The target is a bacterial colicin E3-like ribonuclease domain-containing protein.

Target sequence: MDPYKGSVRTNGRSGKSARFYEWDHTHNDIEVYGPGPAYRHLGSMDPRDGDMYKGPVKGRNLQGKLR

Starting nanobody, numbered sequentially along the chain: QVQLQESGGGLVQAGGSLRLSCATSTHTLNLVTFAWFRQAPGKEREFVAVLVRIIDMTDYANSVKNRFTISRDNAKNTVYLQMNSLKPEDTAVYYCAAAYMDRGRRGRLEFDNWGQGTQVTVSS

Co-folded model of the target and the binder:
Amino acid sequence: MDPYKGSVRTNGRSGKSARFYEWDHTHNDIEVYGPGPAYRHLGSMDPRDGDMYKGPVKGRNLQGKLR
Amino acid sequence: QVQLQESGGGLVQAGGSLRLSCATSTHTLNLVTFAWFRQAPGKEREFVAVLVRIIDMTDYANSVKNRFTISRDNAKNTVYLQMNSLKPEDTAVYYCAAAYMDRGRRGRLEFDNWGQGTQVTVSS
């Protein structure tokens, strides 16, 4: 995974395949976001194997964290 | 069952640096996530830093960002916490935690492997 901004990581892809990752230290899983400019929350990932085990949270995105 | 042993704590002046080490009894490749936590007297244990192997990601509590760095050395089976620009507020017992790759539990990660802690004291 490549650095993006601050502690946020990216898969380095562009367009609809772009993904962004943030650690959730309260729930000990990985939050996954889609491409900009919206950076919509796509769900939560299991840090053991990368399984997307939870769906998106309405209204959650990375826009505020990237400014 | 993995054994974790912290070291490198001590007394340091404000503005100084320390590097904590966490030796593991197994190859670090068997562990999926490493974290540092700390607990000051009278406070709850708090998150400090995490290294997540599958996405090669590090993250930090806001209070330590840009001052602390988590890293690992797989050849030495050791995880580090480099602490720079130390402040009296960083005074705490620091704990290393880890989780195995092949856990039966899915979803959220539970840290059930902890060291005994190492004291860091930052004097003003």

All structures and binding effects described here are predicted, not measured.

## Mutant 1: M101S

With M101S in CDR3, the target is predicted to be engaged about as well as by the parent, the best design so far. Methionine and serine both only graze target R48, so the long side chain seems to add little. The starting design remains the parent.

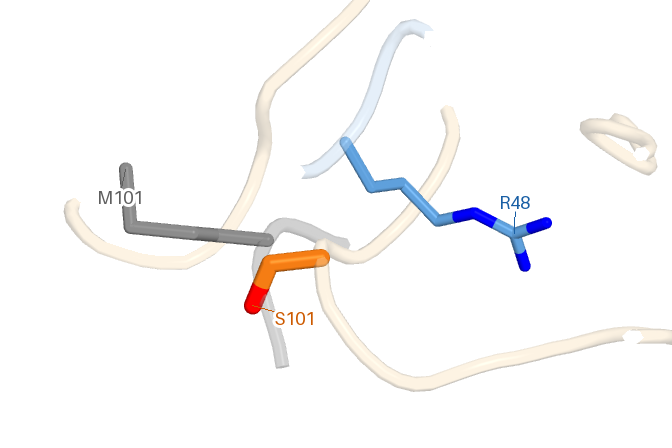
M101S beside target R48, with the old side chain gray, the new one orange and target residues blue. Only one of the repeated predictions is pictured each time, with dashes for its possible hydrogen bonds; some don't hold up in repeat predictions, and the text doesn't count them.

## Mutant 2: D56I and R108L

The variant with D56I in CDR2 and R108L in CDR3 shows poorer predicted binding. In the parent, D56 skims target M1, while R108 rests on target H27 and hydrogen-bonds through its backbone to target R48. The mutant has no reliable pose, so the cause is unresolved, and both changes are dropped.

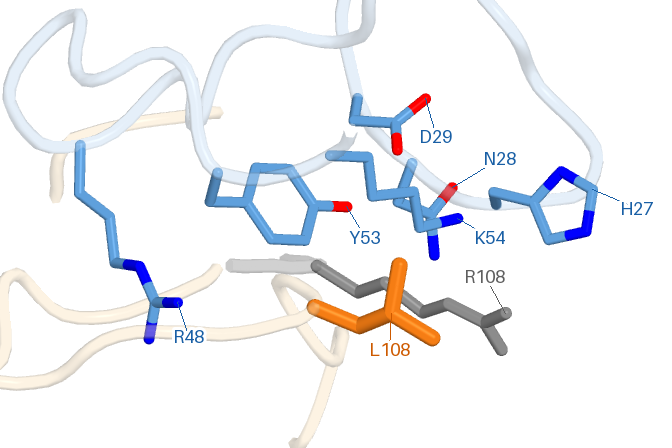
R108L with target H27, N28, R48 and K54.

## Mutant 3: T33V

Once T33V is in CDR1, affinity is expected to be higher. Threonine hardly reaches target W23 and P47, whereas valine packs against P47, although binder L109 loses its contact there. Replacing a hydroxyl with a methyl probably suits the nonpolar proline ring. This mutant becomes the parent.

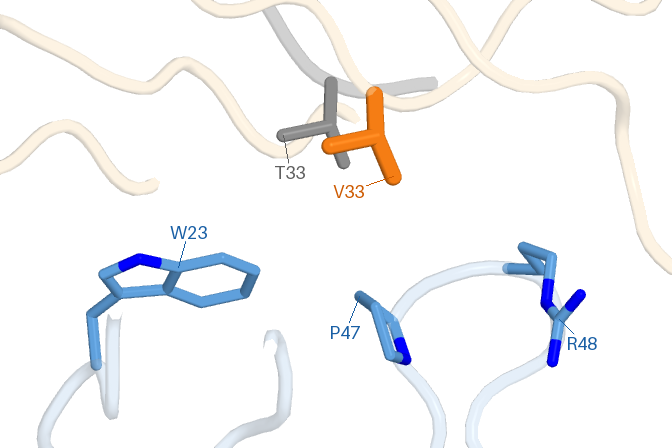
T33V with target W23, P47 and R48.

## Mutant 4: R108S

With R108S in CDR3, modelled binding is weaker than the parent's. Serine keeps the contact with target H27 and adds a backbone hydrogen bond to target Y53. Nearby loop residues gain polar contacts, but binder L109 stops packing against target N28, a loss that may outweigh them. R108 stays.

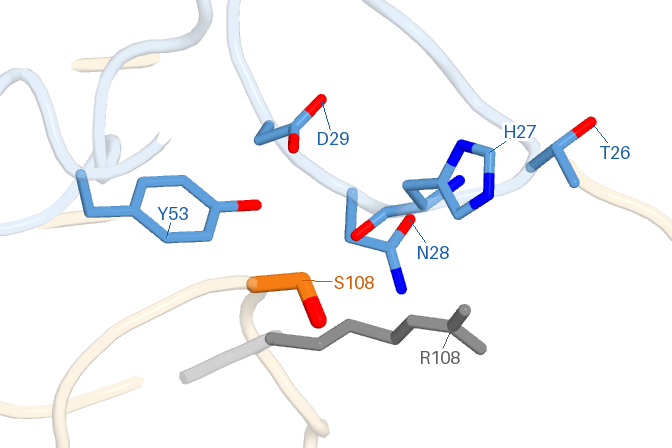
R108S with target H27, N28 and Y53.

## Mutant 5: L109S

The L109S variant shows far poorer predicted binding. This CDR3 leucine lies against target N28 and R48, and its backbone hydrogen-bonds to N28. With serine, no dependable pose emerges, suggesting that the loop needs leucine's nonpolar bulk as an anchor. The parent is retained.

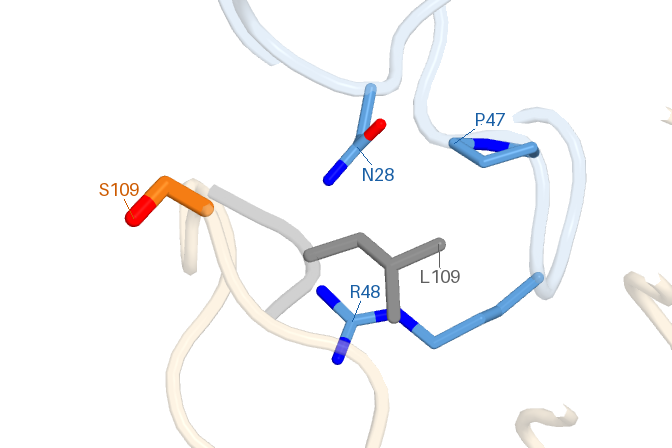
L109S overlaid on the parent's pose, with target N28, P47 and R48.

## Mutant 6: Y100P and F111V

Once Y100P and F111V are in CDR3, computed affinity is lower. Position 100 only brushes target R48 either way, but the smaller valine at 111 gives up phenylalanine's contact with target N28. Binder L109 also loses its packing and hydrogen bond there. Either change could be unsettling the loop, and neither is kept.

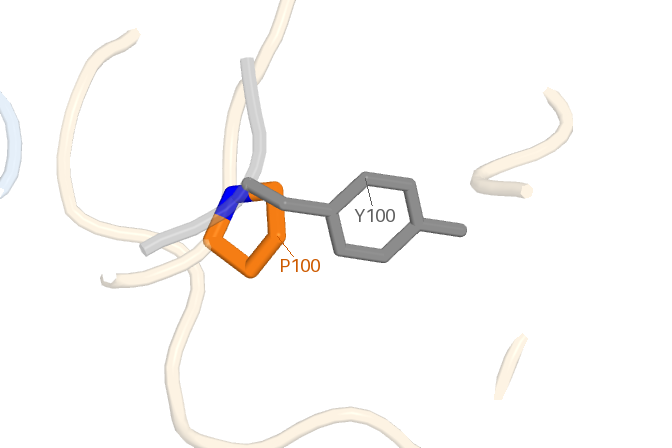
Y100P, with no target residue near enough to draw.

## Mutant 7: I55D, D102K and G107F

With I55D in CDR2 and D102K and G107F in CDR3, predicted engagement is far worse. In the parent, I55 touches target M1 and I30, D102 sits near the like-charged target D49, and the G107 backbone hydrogen-bonds to target R48. Charge on a nonpolar patch or bulk in place of glycine could override any relief of repulsion, but the mutant's pose is too uncertain to tell. All three are discarded.

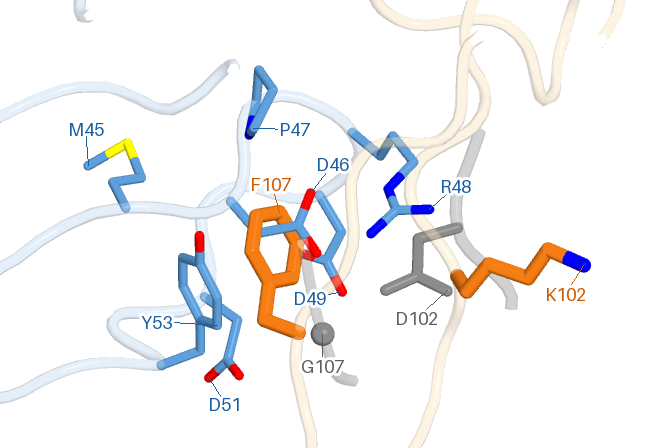
G107F and D102K overlaid on the parent's pose, with target D46, R48, D49 and D51.

## Mutant 8: M57L and R103K

The variant with M57L in CDR2 and R103K in CDR3 shows better predicted binding. Methionine spans target R9, Y21, E22 and W23, while leucine contacts R9 and the nonpolar I30. Binder D59 and R108 gain hydrogen bonds to the backbones of target W23 and T26, respectively. Position 103 has no stable contact before or after, though that does not establish which change helps. Both carry forward.

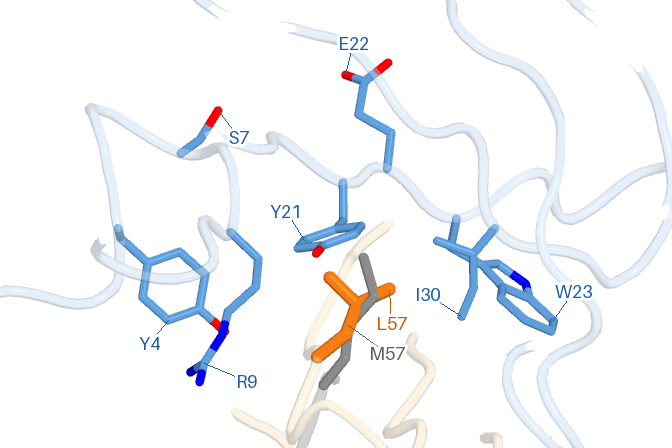
M57L with target R9, Y21, W23 and I30.

## Mutant 9: M101S

Once M101S is in the new parent, affinity is expected to be essentially unchanged. Either side chain again only grazes target R48, consistent with a peripheral CDR3 position. The parent keeps methionine.

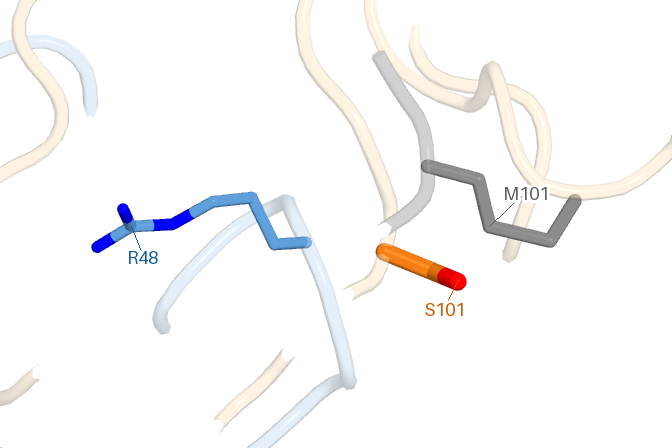
M101S near target R48.

## Mutant 10: V33G, K103H and L109S

With V33G in CDR1 and K103H and L109S in CDR3, modelled binding is far weaker. The parent's K103 has no lasting contact, but V33 and L109 both press on target P47, and L109 also on N28 and R48. No trustworthy pose is found, plausibly because two nonpolar supports disappear; L109S is already damaging alone. The parent stands.

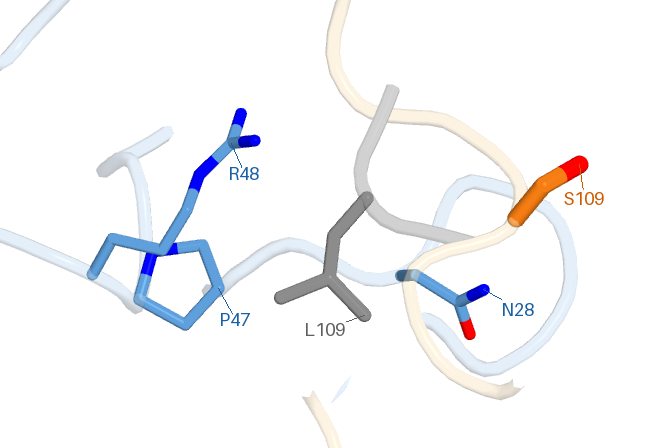
L109S superimposed on the parent's pose, beside target N28, P47 and R48.

## Mutant 11: L57I

The L57I variant shows poorer computed binding. Both isomers contact target R9 and I30, but target W23 loses its packing with binder framework residue F47 and its hydrogen bond with binder D59. Branching closer to the backbone may shift how CDR2 sits. Leucine stays.

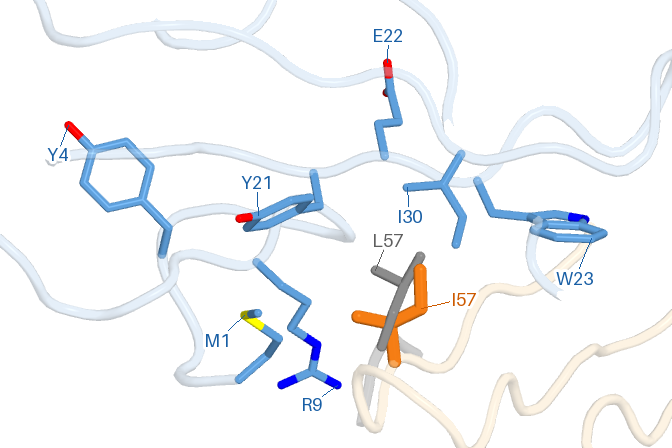
L57I with target R9, W23 and I30.

## Mutant 12: V33A

Once V33A is in CDR1, predicted affinity is much lower. Alanine loses valine's contact with target P47, and binder L109 no longer packs against target N28. Binder V32 now meets P47, but apparently cannot make up for the missing methyl groups. Valine is retained.

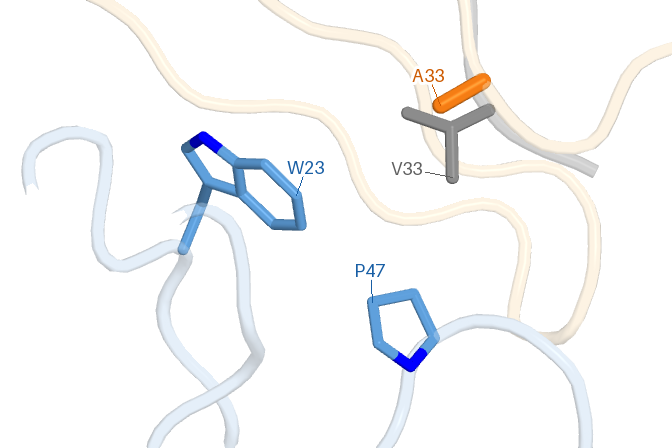
V33A with target W23 and P47.

## Mutant 13: I54V, M101S and G104P

With I54V in CDR2 and M101S and G104P in CDR3, the target is predicted to be engaged better than by the parent. Valine keeps isoleucine's contact with target D49 but not P47, position 101 still skims target R48, and 104 has no stable contact either way.

Binder K103, however, gains a salt bridge to target D46 and packs against D49, while binder L57 leaves target R9 and I30. Proline may stiffen CDR3 so that the lysine faces this acidic patch, but its effect is not isolated. All three changes enter the parent.

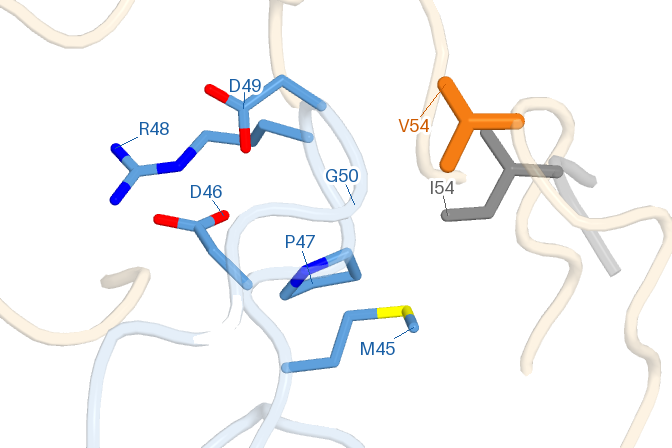
I54V with target D46, P47, R48 and D49.

## Mutant 14: I55V

The I55V variant shows poorer modelled binding. This CDR2 isoleucine covers target M1, Y21, I30 and M45, whereas valine reaches only M1. One carbon fewer seems to leave the hydrophobic patch underfilled, even though binder L57 picks up target M1 and I30. I55 stays.

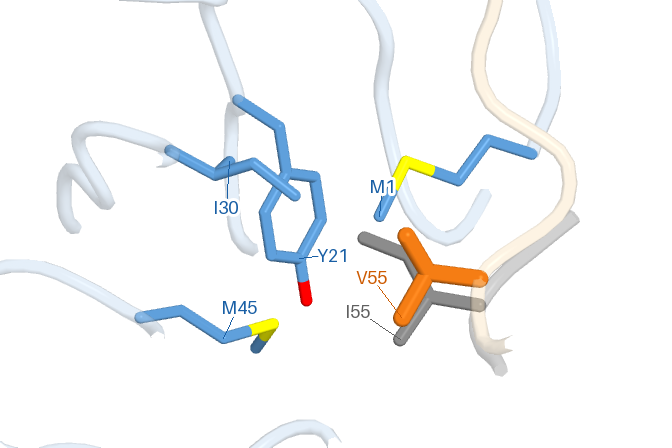
I55V with target M1, Y21, I30 and M45.

## Mutant 15: D102L and L109T

Once D102L and L109T are in CDR3, affinity is expected to be far lower. Position 102 loses a marginal contact with target R48, and binder K103 loses a salt bridge to target D51. Threonine at 109 maintains backbone hydrogen bonding to target N28 but none of leucine's packing on N28, P47 and R48. This echoes L109S, though D102L may contribute. Neither is kept.

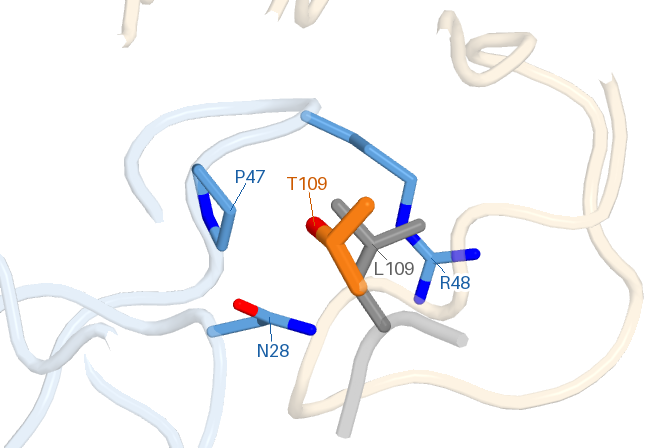
L109T with target N28, P47 and R48.

## Mutant 16: V33L

With V33L in CDR1, computed engagement is far worse than the parent's. Leucine keeps target P47 and trades R48 for W23, while binder K103 loses its salt bridge to target D46 and its packing against R48 and D49. The larger side chain may displace CDR3 from that loop. The parent is unchanged.

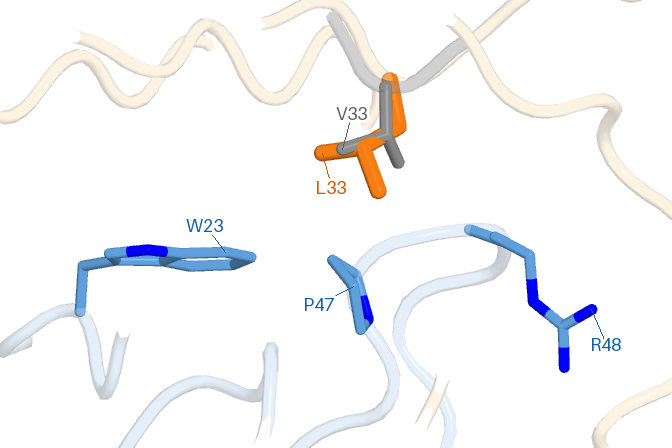
V33L with target W23, P47 and R48.

## Mutant 17: D59G

The D59G variant shows better predicted binding. This CDR2 aspartate lies against target W23 and hydrogen-bonds to its backbone, while glycine scarcely meets it. In exchange, binder D56 gains a hydrogen bond to the backbone of target M1, and binder L57 gains target M1 and R9. Removing the side chain may let CDR2 settle more favorably. The change is kept.

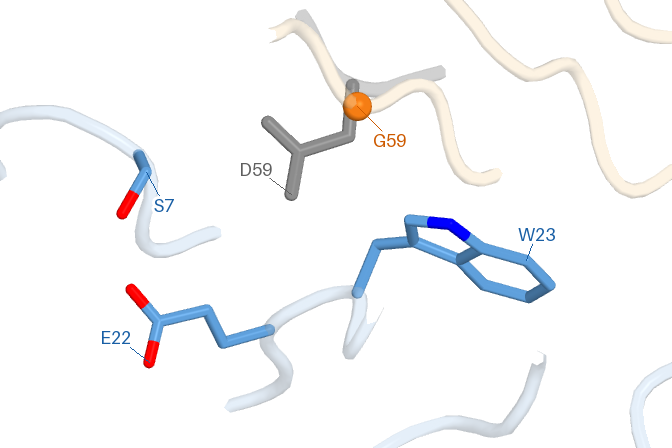
D59G with target S7, E22 and W23.

## What this target wants

The best design carries T33V, I54V, M57L, D59G, M101S, R103K and G104P. It is predicted to bind far better than the starting nanobody, with a confidently modelled interface.

Final sequence: QVQLQESGGGLVQAGGSLRLSCATSTHTLNLVVFAWFRQAPGKEREFVAVLVRVIDLTGYANSVKNRFTISRDNAKNTVYLQMNSLKPEDTAVYYCAAAYSDKPRRGRLEFDNWGQGTQVTVSS

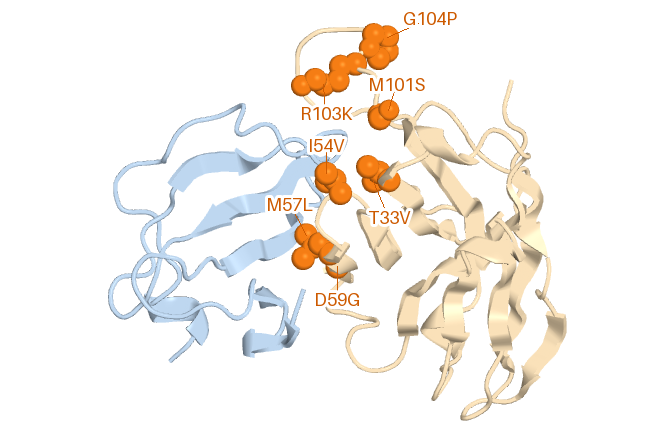
The final complex, with the target pale blue, the binder pale orange and side chains that differ from the start as orange spheres.

The predictions favor closely fitted nonpolar side chains on the binder: valine at 33 against target P47 and R48, isoleucine at 55 across target M1, Y21, I30 and M45, leucine at 57 beside target R9 and I30, and leucine at 109 against target N28, P47 and R48. Binder F47, V50 and V52 cover target W23, though they are never varied.

Around this core, the favored design has lysine at 103 pairing with target D46, D49 and D51, arginine at 108 on target H27, and glycine at 59. Position 101 accepts methionine or serine. The predictions argue against shrinking or enlarging V33, shortening I55, moving the branch of L57, swapping R108 for serine, or placing a small polar residue at 109.